Client: The target is a bacterial DUF4180 domain-containing protein: MTTETRHGIPVYACPAEGAPLRDGADALEVVGAALGAGAELVVLPVERLTGDFFRLRSGVAGEIAQKFVNYRLRLAVVGDIAGHLADSAPLRDFVRESNRGRQLWFLASPAELDERLRKTV

The starting nanobody, numbered sequentially along its chain, is: DVQLVESGGGLVQAGGSLRLSCAASGFTKGIILIYWGRQAPGKGREWVSGIFLPEDAIAYASSVKGRFTISRDNAKNTLYLQMNNLKPEDTALYYCARTERRGNRLVTYWGQGTQVTVSS

Computed backbone of the complex, before any changes:
Amino acid sequence: MTTETRHGIPVYACPAEGAPLRDGADALEVVGAALGAGAELVVLPVERLTGDFFRLRSGVAGEIAQKFVNYRLRLAVVGDIAGHLADSAPLRDFVRESNRGRQLWFLASPAELDERLRKTV
Amino acid sequence: DVQLVESGGGLVQAGGSLRLSCAASGFTKGIILIYWGRQAPGKGREWVSGIFLPEDAIAYASSVKGRFTISRDNAKNTLYLQMNNLKPEDTALYYCARTERRGNRLVTYWGQGTQVTVSS
């Protein structure tokens, strides 16, 4: 089983287990798996990301997100990021703006993903 | 017309090697990904390895990293998969695929596949 359709959208759920995605090159494994499965949206557990992703000056978030954009995959980062948000006003702004769009979401749970996808039907 | 024809499958003992080939009818414009996938009986499709274009970036599924090597020969329009240290769990129908950007859509073409059977 490689995808699950949620509210008409094929979703690839990236496993929480595995090596962290440290840069855009690491993200291509997930992109390839998602495309091979026919997905249009990827759920990426926070456990697969490094602290550098949440440190915006590193450029890692932009690099990873751009790979998903390039291959027309929406991305939902799912999990608890409250600690990162408490430490960074730029990250709080970035997450807020990202969540207003449709391309990159930061969500606390899979239930929140279902709620957001329901609203776009 | 895009046609993809795989070859090189067969029966091999665990620990052995095989080299798969995928002959393609000319590379068309808009190709963004060429890759190998596999499907074992009773399981879903699994992405194995791909070459992302135009940058030629290569990625592997974690299950094959270090054992499989993807490559291509643009002059021959052929994609290869060198499979080393094969395991029984590698038994599957292996297919090549090509994803093209067509306007705002992505279109994927598939080969028929070549069977790889790894005996213990």
């Amino acid at each position: 089983m490689t995808t699950e359709t949620r509210h008409g959208i094929p979703v690839y759920a990236c496993p929480a287990e595995g090596a962290p995605l440290r840069d855009g090159a690491d993200a291509l494994e997930v992109v390839g798996a998602a495309l091979g499965a026919g997905a249009e949206l990827v759920v990426l557990p926070v456990e697969r990301l490094t602290g550098d992703f949440f440190r915006l000056r590193s450029g890692v978030a932009g690099e990873i997100a751009q790979k998903f954009v390039n291959y027309r995959l929406r991305l939902a980062v799912v999990g608890d990021i409250a600690g990162h948000l408490a430490d960074s006003a730029p990250l709080r702004d970035f997450v807020r703006e990202s969540n207003r769009g449709r391309q990159l979401w930061f969500l606390a749970s899979p239930a929140e993903l279902d709620e957001r996808l329901r609203k776009t039907v | 017309d895009v046609q993809l024809v795989e070859s090189g499958g067969g029966l091999v003992q665990a620990g052995g090697s095989l080299r798969l080939s995928c002959a393609a009818s000319g590379f068309t414009k808009g190709i963004i990904l060429i890759y190998w996938g596999r499907q074992a009986p009773g399981k879903g499709r699994e992405w194995v390895s791909g070459i992302f274009l135009p940058e030629d970036a290569i990625a592997y599924a974690s299950s094959v990293k270090g054992r499989f090597t993807i490559s291509r020969d643009n002059a021959k329009n052929t994609l290869y998969l060198q499979m080393n240290n094969l395991k029984p769990e590698d038994t599957a129908l292996y297919y090549c695929a090509r994803t093209e950007r067509r306007g705002n859509r992505l279109v994927t073409y598939w080969g028929q596949g070549t069977q790889v059977t790894v005996s213990s």

Consultant: All structures and binding changes here are computed predictions, unconfirmed by measurement.

Client: In the binder's CDR3, Asn104 makes a backbone hydrogen bond to target Arg72, which Arg105 grazes. Does tyrosine in place of Asn104, with tryptophan in place of Arg105, weaken binding?

Consultant: Not weaker, just equivalent, by prediction. Tyr104 only brushes target Arg72 and Trp105 has no stable partner, so that hydrogen bond seems dispensable. The parent sequence, meaning the best so far, stays.

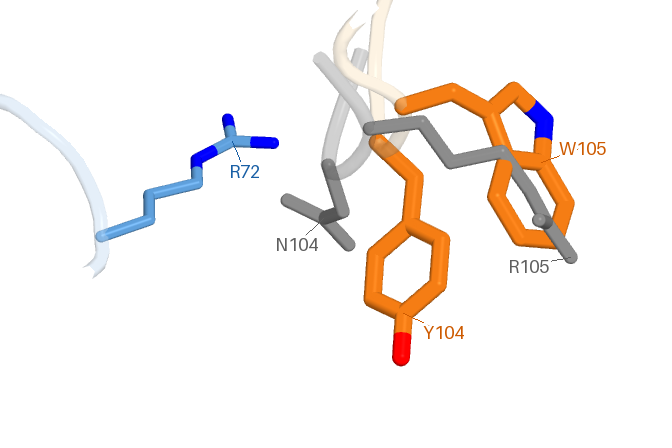
Tyrosine and tryptophan in place of binder Asn104 and Arg105, with target Arg72; old side chains are gray, new ones orange and target residues blue. Throughout, dashed lines are the polar contacts of just the one model drawn; a bond that most other predictions lack is treated as absent in the text.

Client: Binder Leu106 rests against target Arg72. How does a candidate with phenylalanine in place of Leu106 and tryptophan in place of Asn104 compare?

Consultant: It is predicted to bind comparably, so neither is kept. Trp104 retains the backbone bond, and Phe106 reaches target Leu35, Tyr71 and Arg72. Extra bulk here apparently adds little.

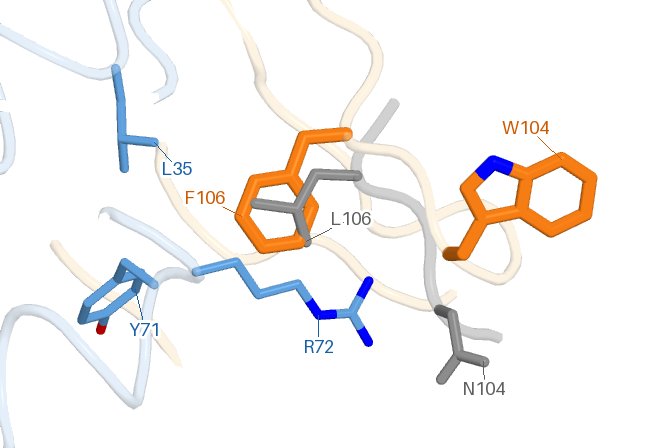
Phenylalanine and tryptophan in place of binder Leu106 and Asn104, with target Leu35, Tyr71 and Arg72.

Client: Ala59, in CDR2, touches target Leu28. Is binding gained or reduced with arginine in place of Ala59 and lysine in place of Leu106?

Consultant: Reduced, in the prediction. Arg59 forms a salt bridge with target Glu29, and both new residues hydrogen-bond to target backbone, but binder Ser62 loses its bond to Glu29. Confining two long, charged side chains may cost more than they earn.

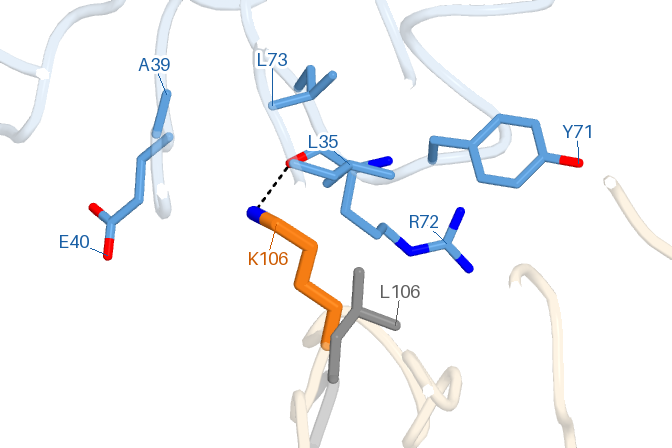
Lysine in place of binder Leu106, with target Leu35, Glu40, Tyr71 and Arg72.

Client: Ile32, in CDR1, touches target Tyr71, while Phe52, in CDR2, lies against target Leu28, Val31 and Tyr71. Does valine in place of Ile32, with tryptophan in place of Phe52, weaken binding?

Consultant: Yes, predicted binding is far weaker, and no reliable bound arrangement emerges. Tryptophan may be too large for that hydrophobic patch, though valine could contribute.

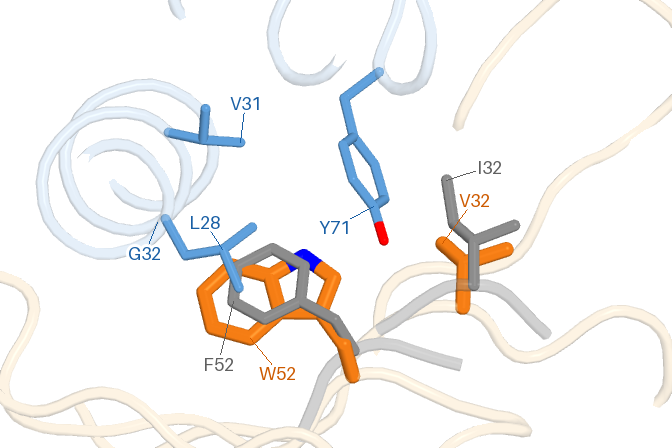
Tryptophan and valine in place of binder Phe52 and Ile32, with target Leu28, Val31, Gly32 and Tyr71.

Client: How does isoleucine in place of Leu106, beside target Arg72, compare with the parent sequence?

Consultant: Modelled binding is comparable, so the starting sequence stays. Ile106 merely skims target Leu35, suggesting that leucine's packing is worth little.

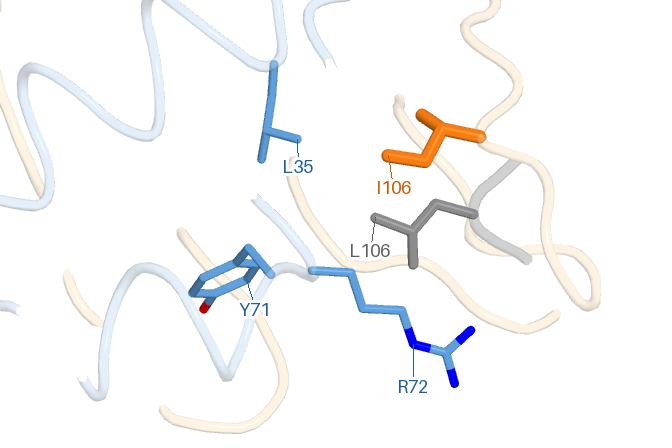
Isoleucine in place of binder Leu106, with target Leu35, Tyr71 and Arg72.

Client: Is binding gained or reduced with leucine in place of Ile32 and serine in place of Leu106, where the old residues touch target Tyr71 and Arg72 respectively?

Consultant: Gained, by prediction, and this becomes the parent sequence. Ser106 hydrogen-bonds to the backbone of target Leu35, which Leu32 grazes. Binder Leu33 now meets target Gly32, and binder Pro54 and Glu55 meet target Tyr71. A small polar residue may let the binder settle differently, but neither substitution can take sole credit.

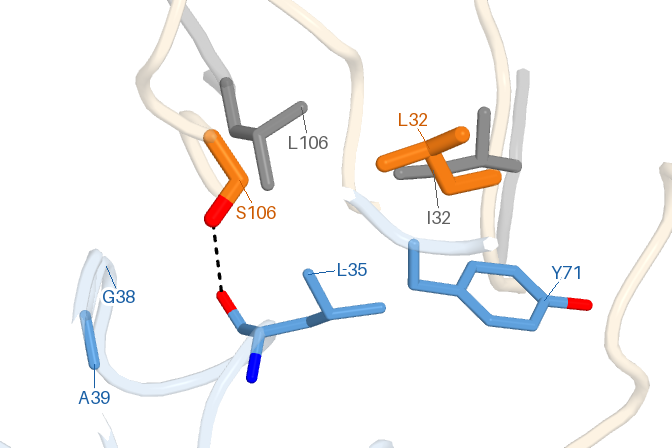
Serine and leucine in place of binder Leu106 and Ile32, the old binder overlaid on the new pose, with target Leu35, Gly38, Ala39 and Tyr71.

Client: Binder Phe52 now also covers target Gly32, and Ser106 has its backbone partner. Does asparagine in place of both Phe52 and Ser106 weaken binding?

Consultant: Yes, it is expected to be far weaker, with no dependable pose. A small amide probably cannot replace a ring on a hydrophobic patch, and losing serine may also hurt.

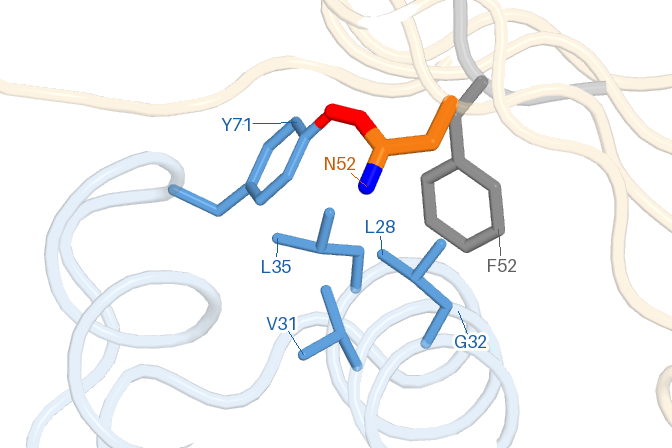
Asparagine in place of binder Phe52, with target Leu28, Val31, Gly32, Leu35 and Tyr71.

Client: How does the binder compare with leucine in place of Phe52, on that same patch, and glycine in place of Asn104, which now grazes target Glu40?

Consultant: Its computed binding is far worse. Leu52 keeps target Val31 and Tyr71 but loses Leu28 and Gly32, while Gly104 holds nothing steadily. Despite new hydrogen bonds, incomplete coverage of the patch seems the likelier cause, though glycine could loosen CDR3.

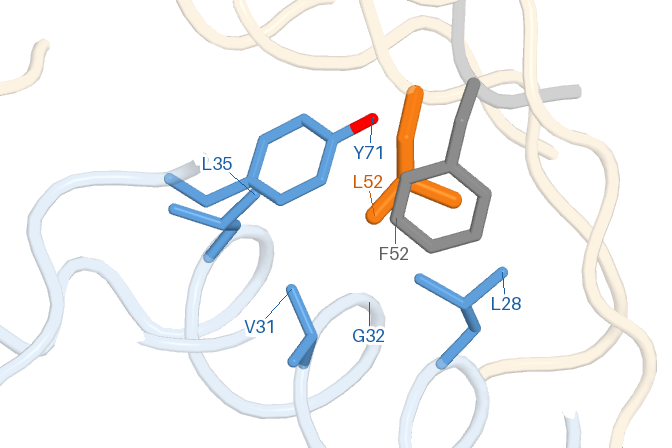
Leucine in place of binder Phe52, with target Leu28, Val31, Gly32, Leu35 and Tyr71.

Client: Glu55, in CDR2, forms a salt bridge with target Lys67 and both touches and hydrogen-bonds to target Tyr71. Is binding gained or reduced with aspartate in place of Glu55?

Consultant: Greatly reduced, in the prediction. Asp55 makes no lasting contact, and binder Pro54 and Arg101 lose interactions with target Tyr71. The charge is unchanged, so the shorter side chain probably falls short in this parent sequence.

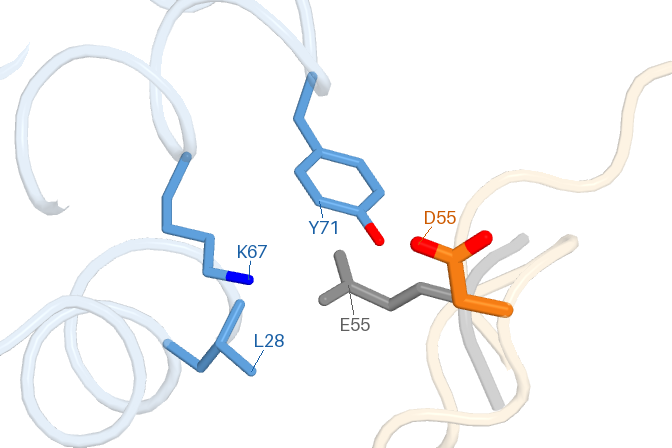
Aspartate in place of binder Glu55, with target Leu28, Lys67 and Tyr71.

Client: Leu33, in CDR1, rests on target Gly32, and Ser106 bonds to target Leu35. Does glycine in place of Leu33, with threonine in place of Ser106, weaken binding?

Consultant: Yes, modelled binding is far weaker. Neither new residue engages the target, and binder Arg101 and Thr108 lose bonds to its backbone. Glycine removes packing and threonine's extra methyl may fit poorly; either could be responsible.

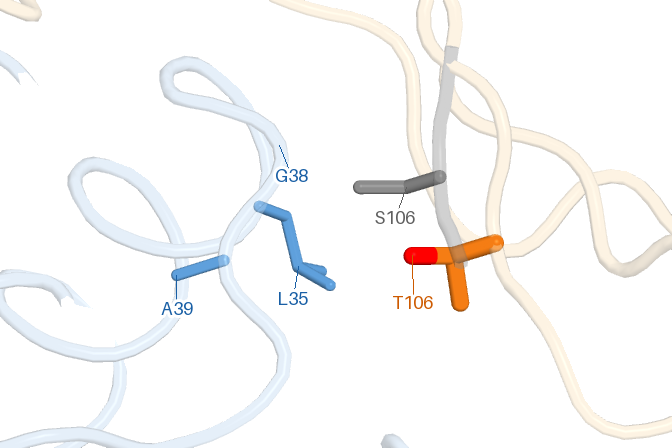
Threonine in place of binder Ser106, with target Leu35, Gly38 and Ala39.

Client: In CDR3, Arg101 bonds to the backbone of target Tyr71 but lies against the like-charged target Arg72, while Arg105 pairs with target Glu40. How does glutamate in place of Arg101, with methionine in place of Arg105, compare?

Consultant: It is predicted to bind worse. Glu101 gains a salt bridge with target Arg72, but the backbone bond and the Glu40 bridge disappear. Those losses plausibly outweigh relieving the repulsion.

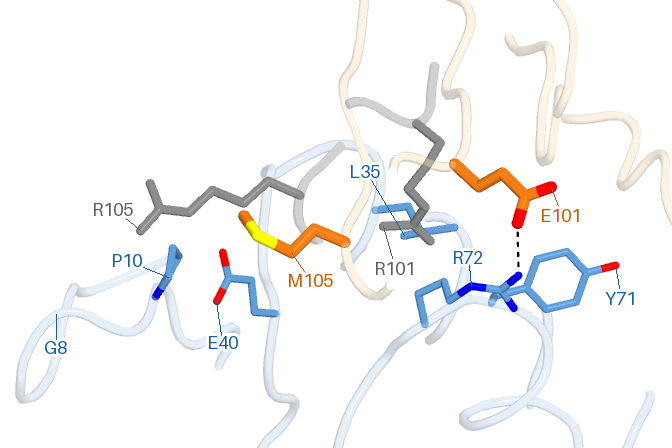
Glutamate and methionine in place of binder Arg101 and Arg105, with target Glu40, Tyr71 and Arg72.

Client: Is binding gained or reduced with glutamine in place of Leu33, which sits on target Gly32?

Consultant: Gained, by prediction, so glutamine joins the parent sequence. Gln33 keeps the packing and adds a hydrogen bond to the backbone of target Gly32. Glycine leaves helix backbone accessible, which probably suits an amide. The gain comes even though binder Pro54 and Glu55 stop packing against target Tyr71 and Glu55 loses its salt bridge.

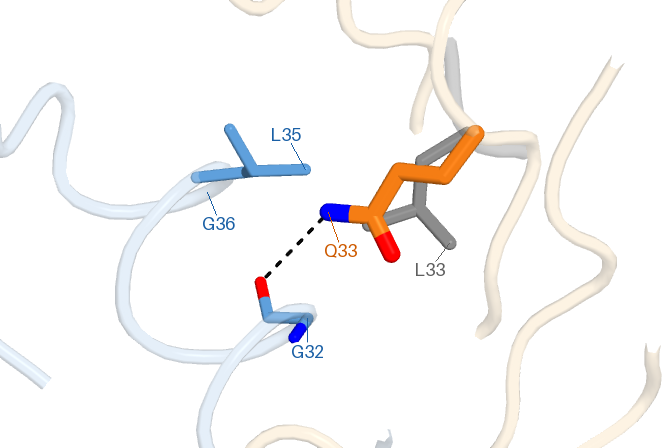
Glutamine in place of binder Leu33, with target Gly32, Leu35 and Gly36.

Client: Binder Phe52 now contacts target Leu28, Gly32 and Tyr71. Does tyrosine in place of Phe52 weaken binding?

Consultant: Yes, predicted binding is far weaker, and no trustworthy pose is found. The only addition is a hydroxyl, so the site probably lacks room or a polar partner for it.

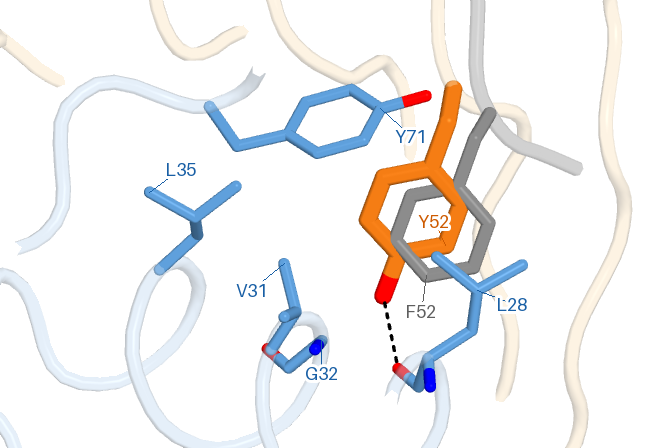
Tyrosine in place of binder Phe52, with target Leu28, Val31, Gly32, Leu35 and Tyr71.

Client: Binder Pro54 now has no stable contact, and Glu55 only hydrogen-bonds to target Tyr71. How does isoleucine in place of Pro54, with aspartate in place of Glu55, compare?

Consultant: This candidate is expected to bind better and becomes the parent sequence. Ile54 lies against target Asn70 and Tyr71, making a backbone hydrogen bond to the latter. Asp55 bridges to target Lys67 and both touches and bonds to Tyr71. Since aspartate alone fares badly in an earlier parent, context seems decisive: replacing proline frees a backbone NH and may bring the shorter acid within reach, though binder Gln33 could also matter.

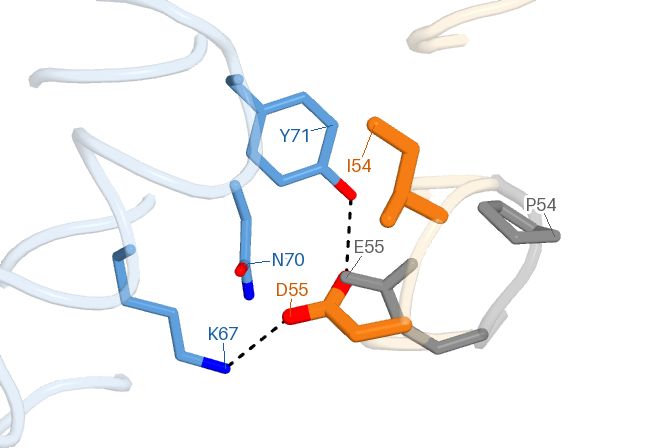
Aspartate and isoleucine in place of binder Glu55 and Pro54, with target Lys67, Asn70 and Tyr71.

Client: Binder Tyr35 touches target Met1 and Gly36. Is binding gained or reduced with phenylalanine in place of Tyr35 and tyrosine in place of the salt-bridging Asp55?

Consultant: Neither; computed binding is about unchanged, and the parent sequence stays. Phe35 keeps both contacts. Tyr55 gives up the polar bonds but lies against target Asn70 and Tyr71, and new contacts elsewhere may compensate.

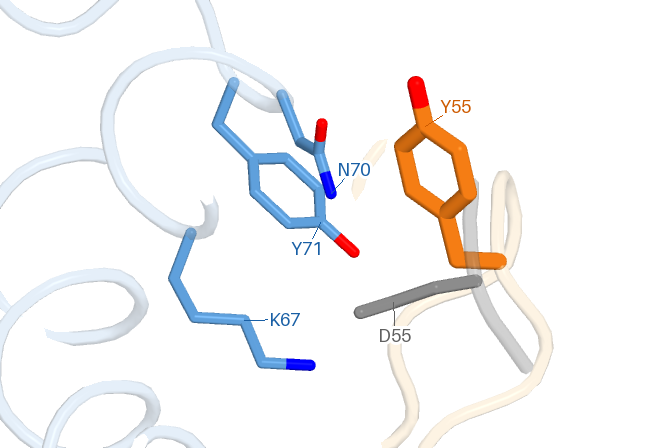
Tyrosine in place of binder Asp55, with target Lys67, Asn70 and Tyr71.

Client: Does proline in place of that same Tyr35 weaken binding, together with isoleucine in place of Leu53, which skims target Tyr71?

Consultant: Not weaker, just equivalent in the prediction, so neither is kept. Pro35 loses the ring's contacts, and Ile53 still only skims. Binder Arg45 gains packing against target Met1, perhaps offsetting the loss.

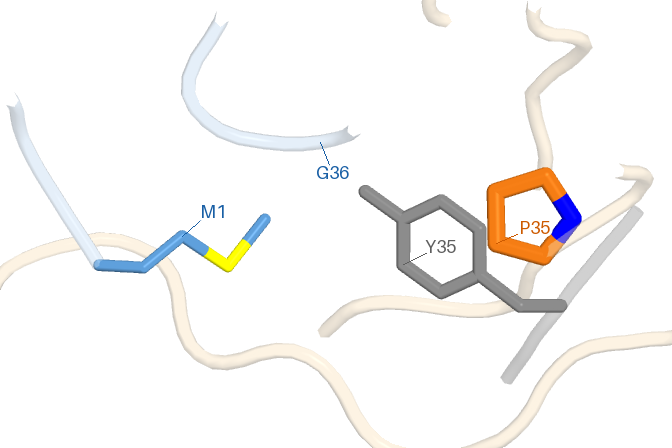
Proline in place of binder Tyr35, with target Met1 and Gly36.

Client: Binder Gln33 and Ser106 bond to the backbone of target Gly32 and Leu35 respectively. How does leucine in place of both compare?

Consultant: It is predicted to bind far worse. Leu33 rests on target Leu35 and Leu106 on target Arg72, but neither side chain can hydrogen-bond. That probably explains the drop and agrees with the gain from glutamine alone; serine's share is not isolated.

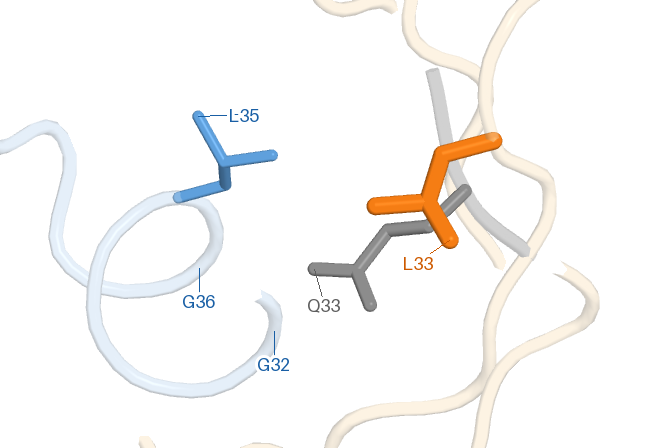
Leucine in place of binder Gln33, with target Gly32, Leu35 and Gly36.

Client: Which candidate is best overall?

Consultant: The one carrying Leu32, Gln33, Ile54, Asp55 and Ser106, predicted to bind far better than the start, with a confidently modelled interface: DVQLVESGGGLVQAGGSLRLSCAASGFTKGILQIYWGRQAPGKGREWVSGIFLIDDAIAYASSVKGRFTISRDNAKNTLYLQMNNLKPEDTALYYCARTERRGNRSVTYWGQGTQVTVSS

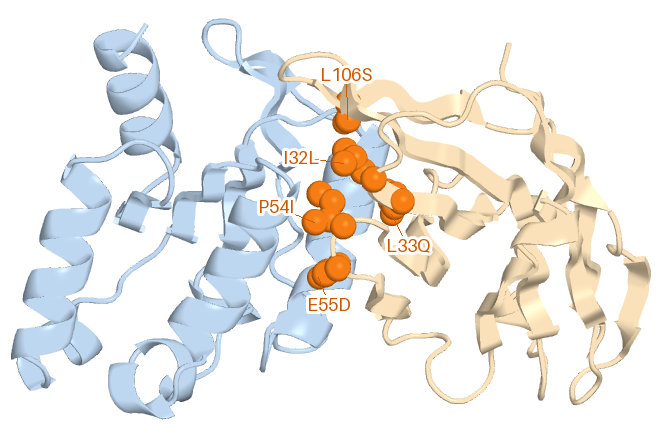
The final complex, with the target pale blue, the binder pale orange and side chains that differ from the start as orange spheres.

Client: What does this target want from a binder?

Consultant: The predictions favor phenylalanine at binder position 52, covering target Leu28, Val31, Gly32 and Tyr71. They favor polar side chains that reach the target's helix backbone: glutamine at 33 and, less certainly, serine at 106. They also favor isoleucine at 54 together with aspartate at 55, engaging target Lys67, Asn70 and Tyr71, and keeping the arginine pair at 101 and 105. Binder positions 35 and 53 appear tolerant, and aromatic bulk at 104 brings no predicted gain.

They argue most against replacing binder Phe52: tyrosine alone fares far worse, as do the candidates carrying tryptophan, leucine or asparagine there. They also disfavor returning 33 and 106 to leucine, and shortening the acid at 55 without the accompanying substitutions.